# A nanobody against an extradiol ring-cleavage dioxygenase

How can one binder accommodate both oily and positively charged side chains on a largely helical surface? This site on an Actinomycetota extradiol ring-cleavage dioxygenase mixes leucines and phenylalanines, which favor burial, with lysine and arginines, whose charges need water or a polar partner.

Target sequence: MSLDRFNPDLAVHRLVQELKRDRILREEFERDPAAVAERSGLSAAEVAAIRGRDFKALFELGMHPFLLGQLSRLIFGTTEGTATSAAAEALVASLRGEDAPAS

Starting nanobody: EVQLVESGGGLVQPGGSLRLSCAASGRTSSLDDMGWFRQAPGQEREFVALIDLLIGLTDYSDSAKGRFTISRDNAKNTVYLQMNSLKPEDTGVYFCAALSYRYRLLEYWGQGTQVTVSS

This is the structural model for those sequences.
């Protein structure tokens, strides 16, 4: 079980929920996610991960895989529904104590 | 403090369709996401689909994309999984899950509903 990796105090968790609640903030985020992350008080590590679309770094910082998937949808602003699905599935399996996929 | 009740499972032939329902009751205002997982005999439980309860962002496993649709009915505190083009490998117990991320991770699980796809 990898629940010990989940960090409830991680500021990006708060940002994801704020983006869901505030359409104007969400639109600003789609245009410049790093700028919104900075002014929302995310740590330097979180801002760098968002700027670089480094979802693995966010996972390593303690971000929940479901929220990670939602964040990717908020960054890409698309209805394709495919951008991080395989990564999200692998990260959910890791949360359940399953081995990470080899590839 | 949150109860999840699944329904809609059953036996269906390959190519068929089923619609699963999951009704949430109790302190549902604290819930952030709901979704579906499944487990075949001898396999680990695997992610199928997720929907956020505020704006309806969805995510799907690769095996579900294009065939399954998760949706919600806010008035009924219910999420649905429409499963089309069912294949024998979709057979398993389907579990509803609900998640809250507010102070700590809280996971709630239903009892599961059996889906069997067999010719």
């Amino acid at each position: 079980m990898s629940l010990d990796r989940f960090n409830p105090d991680l500021a990006v968790h708060r940002l994801v929920q704020e983006l869901k609640r505030d359409r104007i903030l969400r639109e600003e985020f789609e245009r410049d996610p790093a700028a919104v992350a900075e002014r929302s008080g995310l740590s330097a590590a979180e801002v760098a991960a968002i700027r670089g679309r480094d979802f693995k770094a966010l996972f390593e910082l303690g971000m929940h895989p479901f929220l990670l998937g939602q964040l990717s949808r908020l960054i890409f602003g698309t209805t394709e529904g495919t951008a991080t699905s395989a990564a999200a599935e692998a990260l959910v399996a890791s949360l359940r104590g399953e081995d990470a996929p080899a590839s | 403090e949150v109860q999840l009740v699944e329904s809609g499972g059953g036996l269906v032939q390959p190519g068929g369709s089923l619609r699963l329902s999951c009704a949430a009751s109790g302190r549902t205002s604290s819930l952030d996401d709901m979704g579906w997982f499944r487990q075949a005999p001898g396999q680990e439980r695997e992610f199928v689909a997720l929907i956020d309860l505020l704006i309806g962002l969805t995510d799907y496993s690769d095996s579900a994309k294009g065939r399954f649709t998760i949706s919600r009915d806010n008035a009924k505190n219910t999420v649905y999984l429409q499963m089309n083009s069912l294949k024998p490998e979709d057979t398993g117990v389907y579990f509803c899950a609900a998640l809250s991320y507010r102070y700590r991770l809280l996971e709630y699980w239903g009892q599961g509903t059996q889906v069997t796809v067999s010719s």

All structures and mutation effects here are computed, not measured. Numbering runs sequentially along each chain, without an antibody scheme. Mutations are always in the binder, and each mutant is made from and compared with the reference, the best design so far.

Initially, binder F37, F47, L50 and L99 surround target F66, while CDR2 lies against target K20 and binder D33 hydrogen-bonds to target Q70.

## CDR2 and CDR3

Does predicted binding drop with L50->N and D52->I? Yes, it drops. In the reference, these CDR2 residues touch target F66 and K20, respectively, but the mutant cannot be placed reliably. A polar amide beside an aromatic ring and a lost acid beside lysine are both plausible costs.

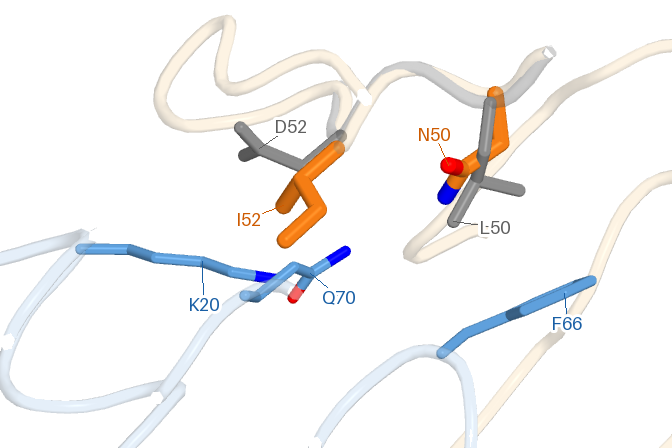
L50->N and D52->I overlaid on the earlier pose near target K20, F66 and Q70, with old side chains gray, new ones orange and target residues blue. The close-ups each come from a single predicted structure, whose polar contacts are dashed; the text goes by what most predictions agree on, which may be fewer bonds.

How do L99->I and L105->Y affect predicted binding? It improves, and this mutant becomes the reference. The pose shifts, with I99 still against target F66. Y105 keeps the leucine's contacts with target L3, F6 and H64 and adds a hydrogen bond to H64. That bond may help, though neither CDR3 mutation is tested alone.

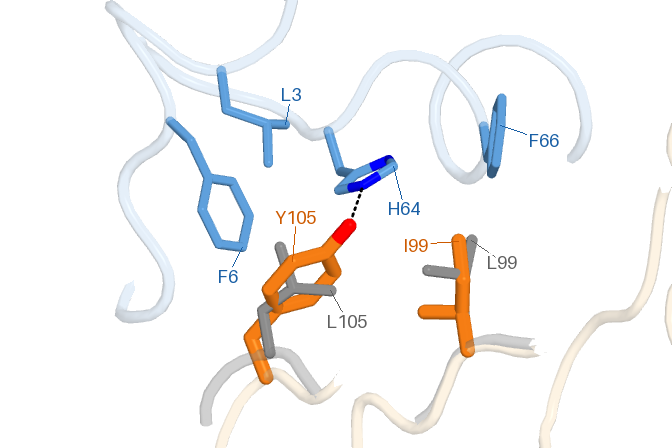
L99->I and L105->Y near target L3, F6, H64 and F66, with the old binder overlaid on the new pose.

True or false: I55->P with T58->Y raises predicted affinity? False; it falls sharply. Binder I55 rests on target K20 and R26, and the T58 backbone hydrogen-bonds to target R73. The mutant has no dependable pose; proline's rigidity or tyrosine's bulk may distort CDR2.

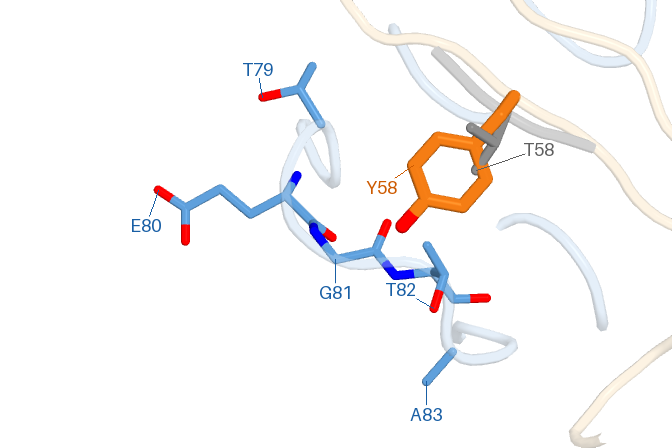
T58->Y overlaid on the earlier pose near target T79, E80, G81, T82 and A83.

Would Y101->I hurt the modelled grip? Yes, badly. The CDR3 tyrosine lies on target H64 and L67. In a shifted pose, isoleucine instead touches target L74 and hydrogen-bonds through its backbone to R73, while binder L54, I55 and Y105 each lose a contact. Hydrophobicity alone seems insufficient here.

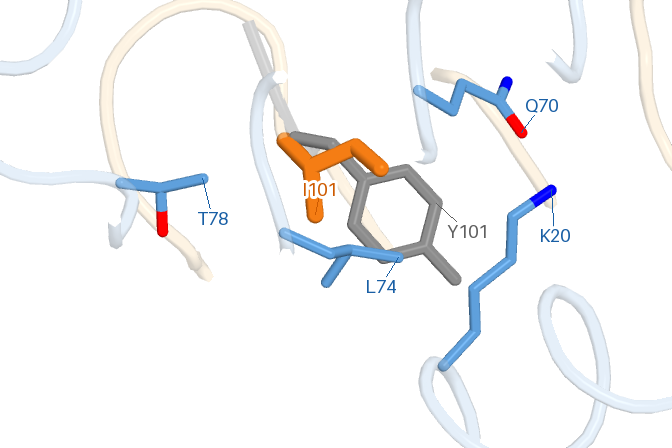
Y101->I near target K20, Q70, L74 and T78, with the old binder overlaid on the new pose.

## Around the target's basic residues

Does L54->F lower predicted binding? No, it climbs, making this the reference. Leucine touches target K20, whereas phenylalanine spans K20 and R21, probably because a broad ring suits their long side chains. Target R21 also gains a salt bridge with binder D32 and packing from binder R102.

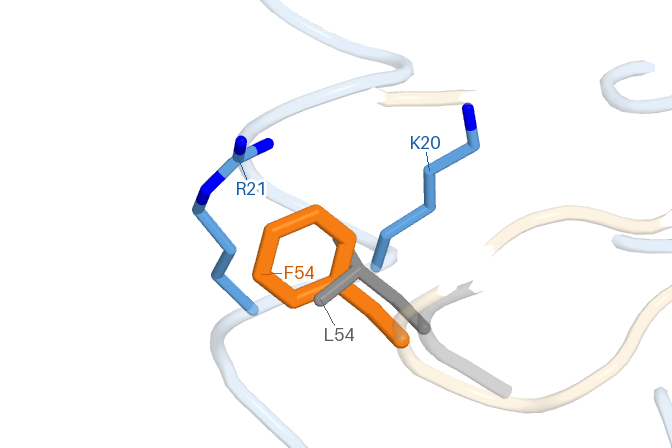
L54->F beside target K20 and R21.

What outcome is predicted for L57->S with R102->D? Greatly impaired binding. Binder L57 covers target Q70, R73 and L74, while R102 leans on target R21 despite their like charges. An acid might seem a better partner, yet no convincing pose emerges. Lost packing at either position could be responsible.

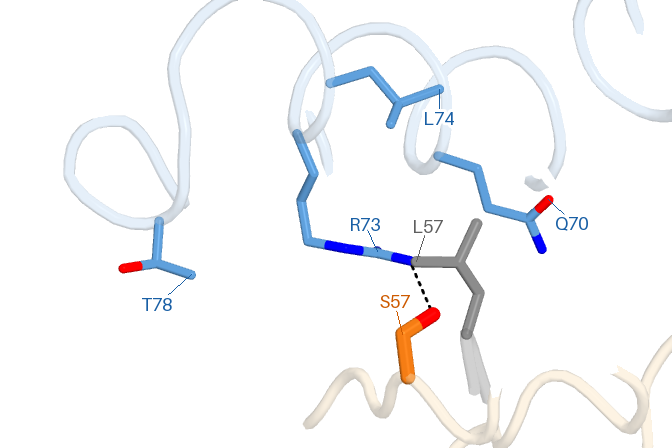
L57->S near target Q70, R73, L74 and T78.

True or false: Y101->R boosts modelled affinity? False; it plunges. The tyrosine now contacts target Q17 as well as H64 and L67, and the arginine mutant cannot be confidently positioned. Like isoleucine, arginine lacks the flat, neutral ring that this spot seems to prefer.

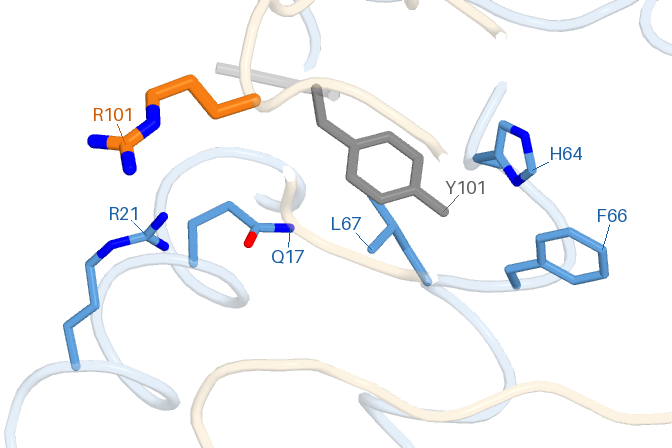
Y101->R overlaid on the earlier pose near target Q17, R21, H64, F66 and L67.

## CDR1 and its neighboring loops

Would D32->N with Y105->F weaken the predicted grip? Yes, greatly. CDR1 residue D32 touches target Q17 and pairs with R21, but neutral asparagine only grazes target K20. F105 lacks the hydroxyl available for bonding to target H64 and keeps no consistent contact. The shifted pose gains a salt bridge from binder D52 to target K20, evidently without compensating.

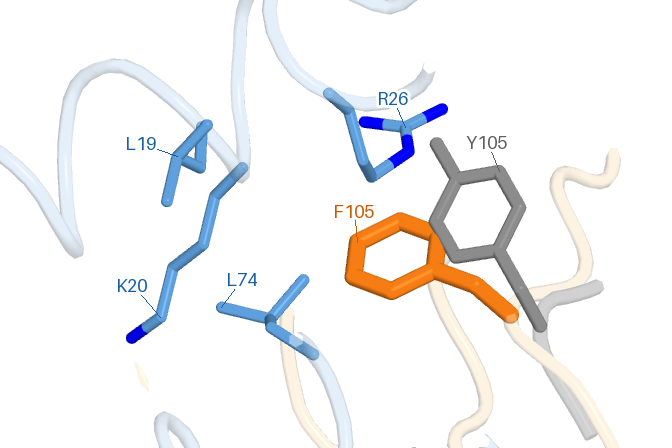
Y105->F near target L19, K20, R26 and L74, with the old binder overlaid on the new pose.

Does modelled binding fall with D32->H and Y101->F? Yes, steeply. H32 hydrogen-bonds to target Q17 but forfeits the R21 salt bridge, and F101 loses the tyrosine's steady contacts. As the pose shifts, new contacts form elsewhere, but binder F54, I55 and L57 each lose one. Either mutation could be to blame.

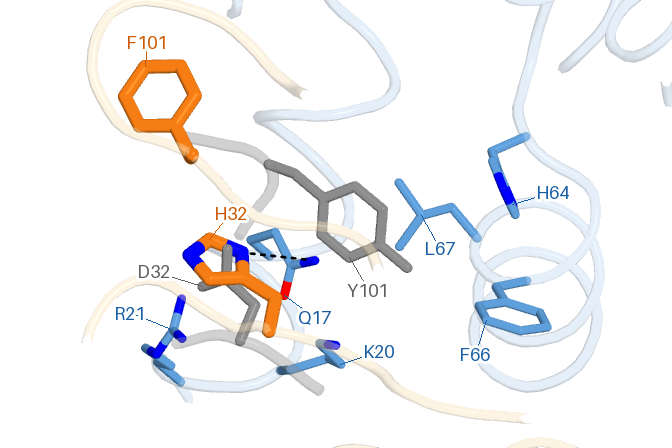
D32->H and Y101->F near target Q17, K20, R21, H64, F66 and L67.

How is binding expected to respond to D32->T with F54->Y? It deteriorates severely. Both original residues engage target R21, and the mutant yields no trustworthy pose. Threonine cannot form the salt bridge, so this result says little about tyrosine itself at binder position 54.

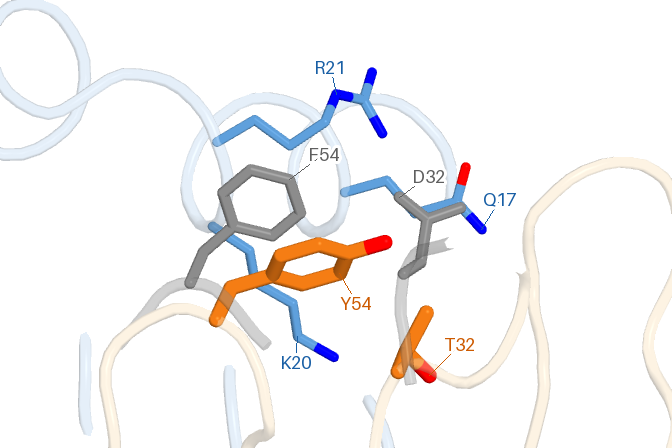
D32->T and F54->Y near target Q17, K20 and R21.

True or false: I55->T with Y105->L increases predicted affinity? False; it decreases. T55 gives up the packing on target K20 and R26. In a shifted pose, L105 touches target F6, H13, H64 and L67 and forms a backbone hydrogen bond with P8, but loses the hydrogen bond to H64. Binder L57 and Y101 also lose contacts, perhaps outweighing the gains.

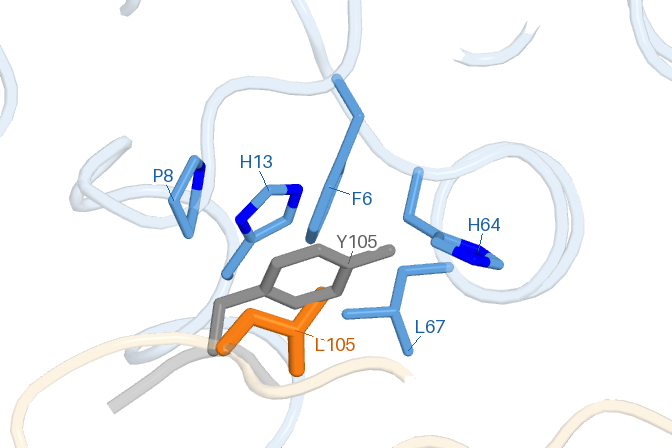
Y105->L near target F6, P8, H13, H64 and L67, with the old binder overlaid on the new pose.

Would F54->E with R102->K loosen the computed grip? Yes, drastically. E54 forms a salt bridge with target R21, but in a different pose, without the ring's packing on K20 and R21. K102 makes no lasting contact where arginine touched R21. A new charge pair apparently cannot replace that packing.

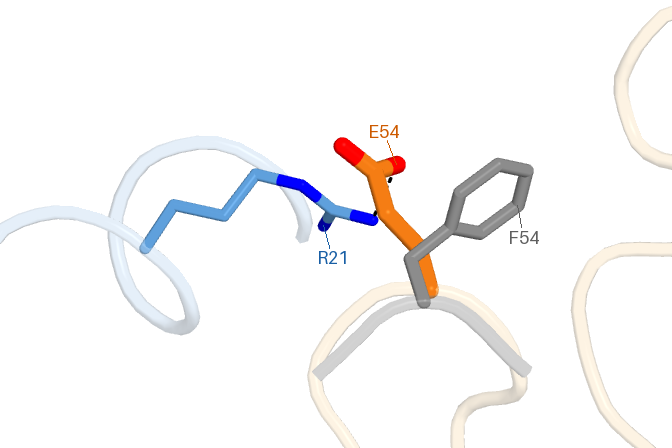
F54->E beside target R21, with the old binder overlaid on the new pose.

Does D32->G reduce predicted binding? Yes, sharply. With no side chain, glycine loses both the target Q17 contact and the R21 salt bridge, and the binder sits differently. This single mutation shows that the aspartate matters to the prediction, although added loop flexibility may contribute.

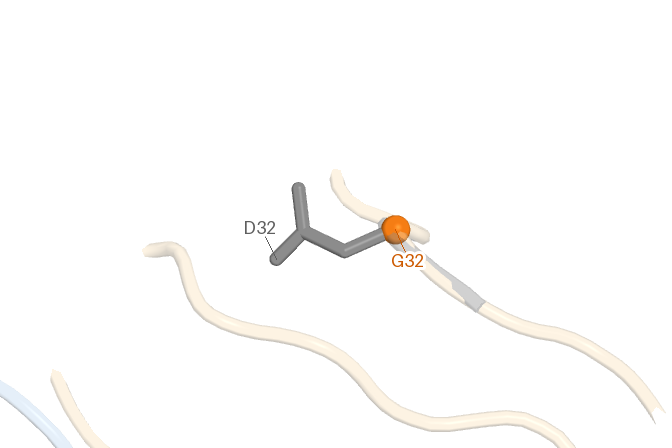
D32->G, with the old binder overlaid on the new pose and no target residue close enough to draw.

What is the predicted effect of D32->R? Much weaker binding. A positive charge replaces the acid facing target R21, and no reliable pose remains. Repulsion is plausible, but loss of the negative charge is what every replacement here shares.

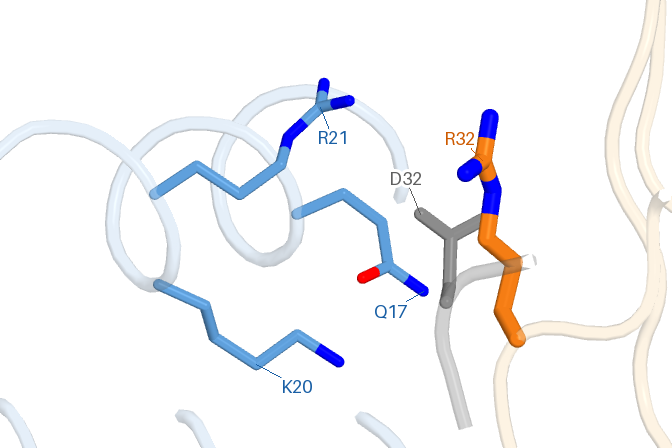
D32->R near target Q17, K20 and R21.

## The loops facing the target's helices

True or false: L31->T with I55->V raises expected affinity? True; it rises, and this mutant becomes the reference. Binder L31 has no persistent contact, while T31 just brushes target R21. The smaller V55 keeps target K20 but releases R26. These contacts do not explain the gain.

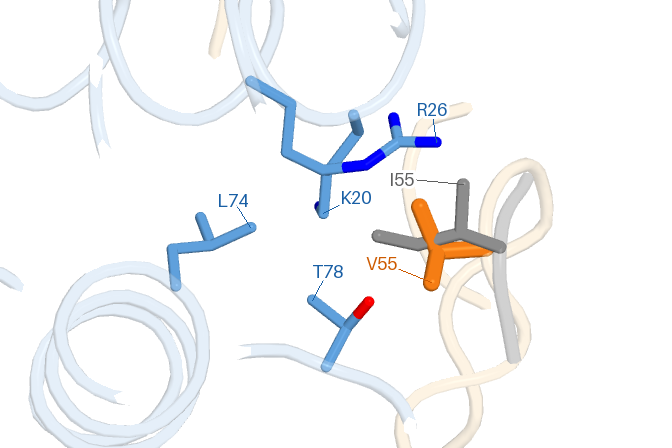
I55->V near target K20, R26, L74 and T78.

Would V55->F with Y101->F hurt the predicted grip? Yes, severely. The two positions roughly trade places: F55 moves from target K20 to H64 and F66, while F101 leaves target Q17, H64 and L67 for K20, Q70, R73 and L74. Binder F37 and F47 lose target F66, and binder D33 loses its hydrogen bond to target Q70. Added bulk or the missing hydroxyl could drive the shift.

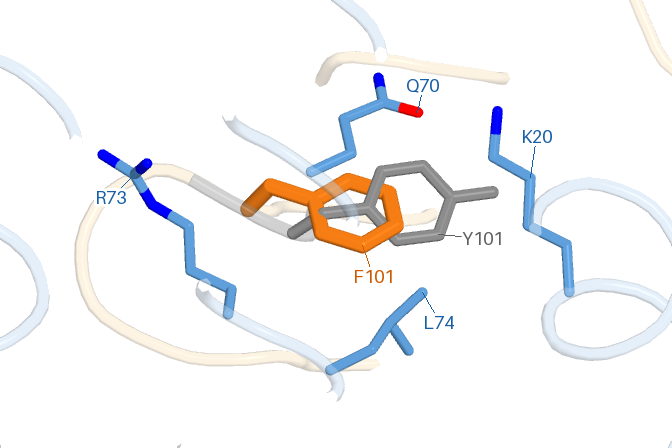
Y101->F near target K20, Q70, R73 and L74, with the old binder overlaid on the new pose.

## What this target wants

The best design carries L31->T, L54->F, I55->V, L99->I and L105->Y. It has a confidently modelled interface and is predicted to bind far better than the start.

Final nanobody: EVQLVESGGGLVQPGGSLRLSCAASGRTSSTDDMGWFRQAPGQEREFVALIDLFVGLTDYSDSAKGRFTISRDNAKNTVYLQMNSLKPEDTGVYFCAAISYRYRYLEYWGQGTQVTVSS

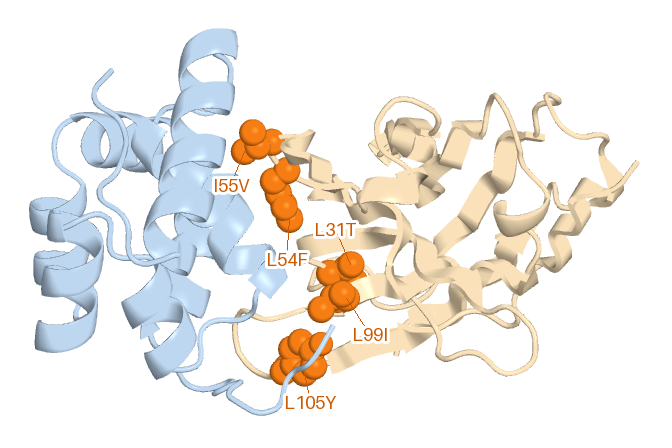
The final complex, with the target pale blue, the binder pale orange and side chains that differ from the start as orange spheres.

The predictions favor a hydrophobic cradle for target F66, supplied by binder F37, F47, L50 and I99. Beside it, they favor tyrosines at binder 101, against target Q17, H64 and L67, and at 105, packing on target F6 and hydrogen-bonding to H64.

The basic patch appears to want both acids and packing. Binder D32 pairs with target R21, and D33 pairs with target K20 while hydrogen-bonding to Q70. Binder F54 lays a ring across K20 and R21, with D52 and a compact, nonpolar V55 also against K20. Binder L57 and the T58 backbone hold target R73.

The predictions most clearly discourage removing the acid at binder 32 or replacing Y101 with isoleucine or arginine. Paired mutations also suggest avoiding polar residues at binder 50, 55 and 57, proline or a large ring at 55, and trading the packing of F54 or R102 for an acid merely because target R21 is nearby.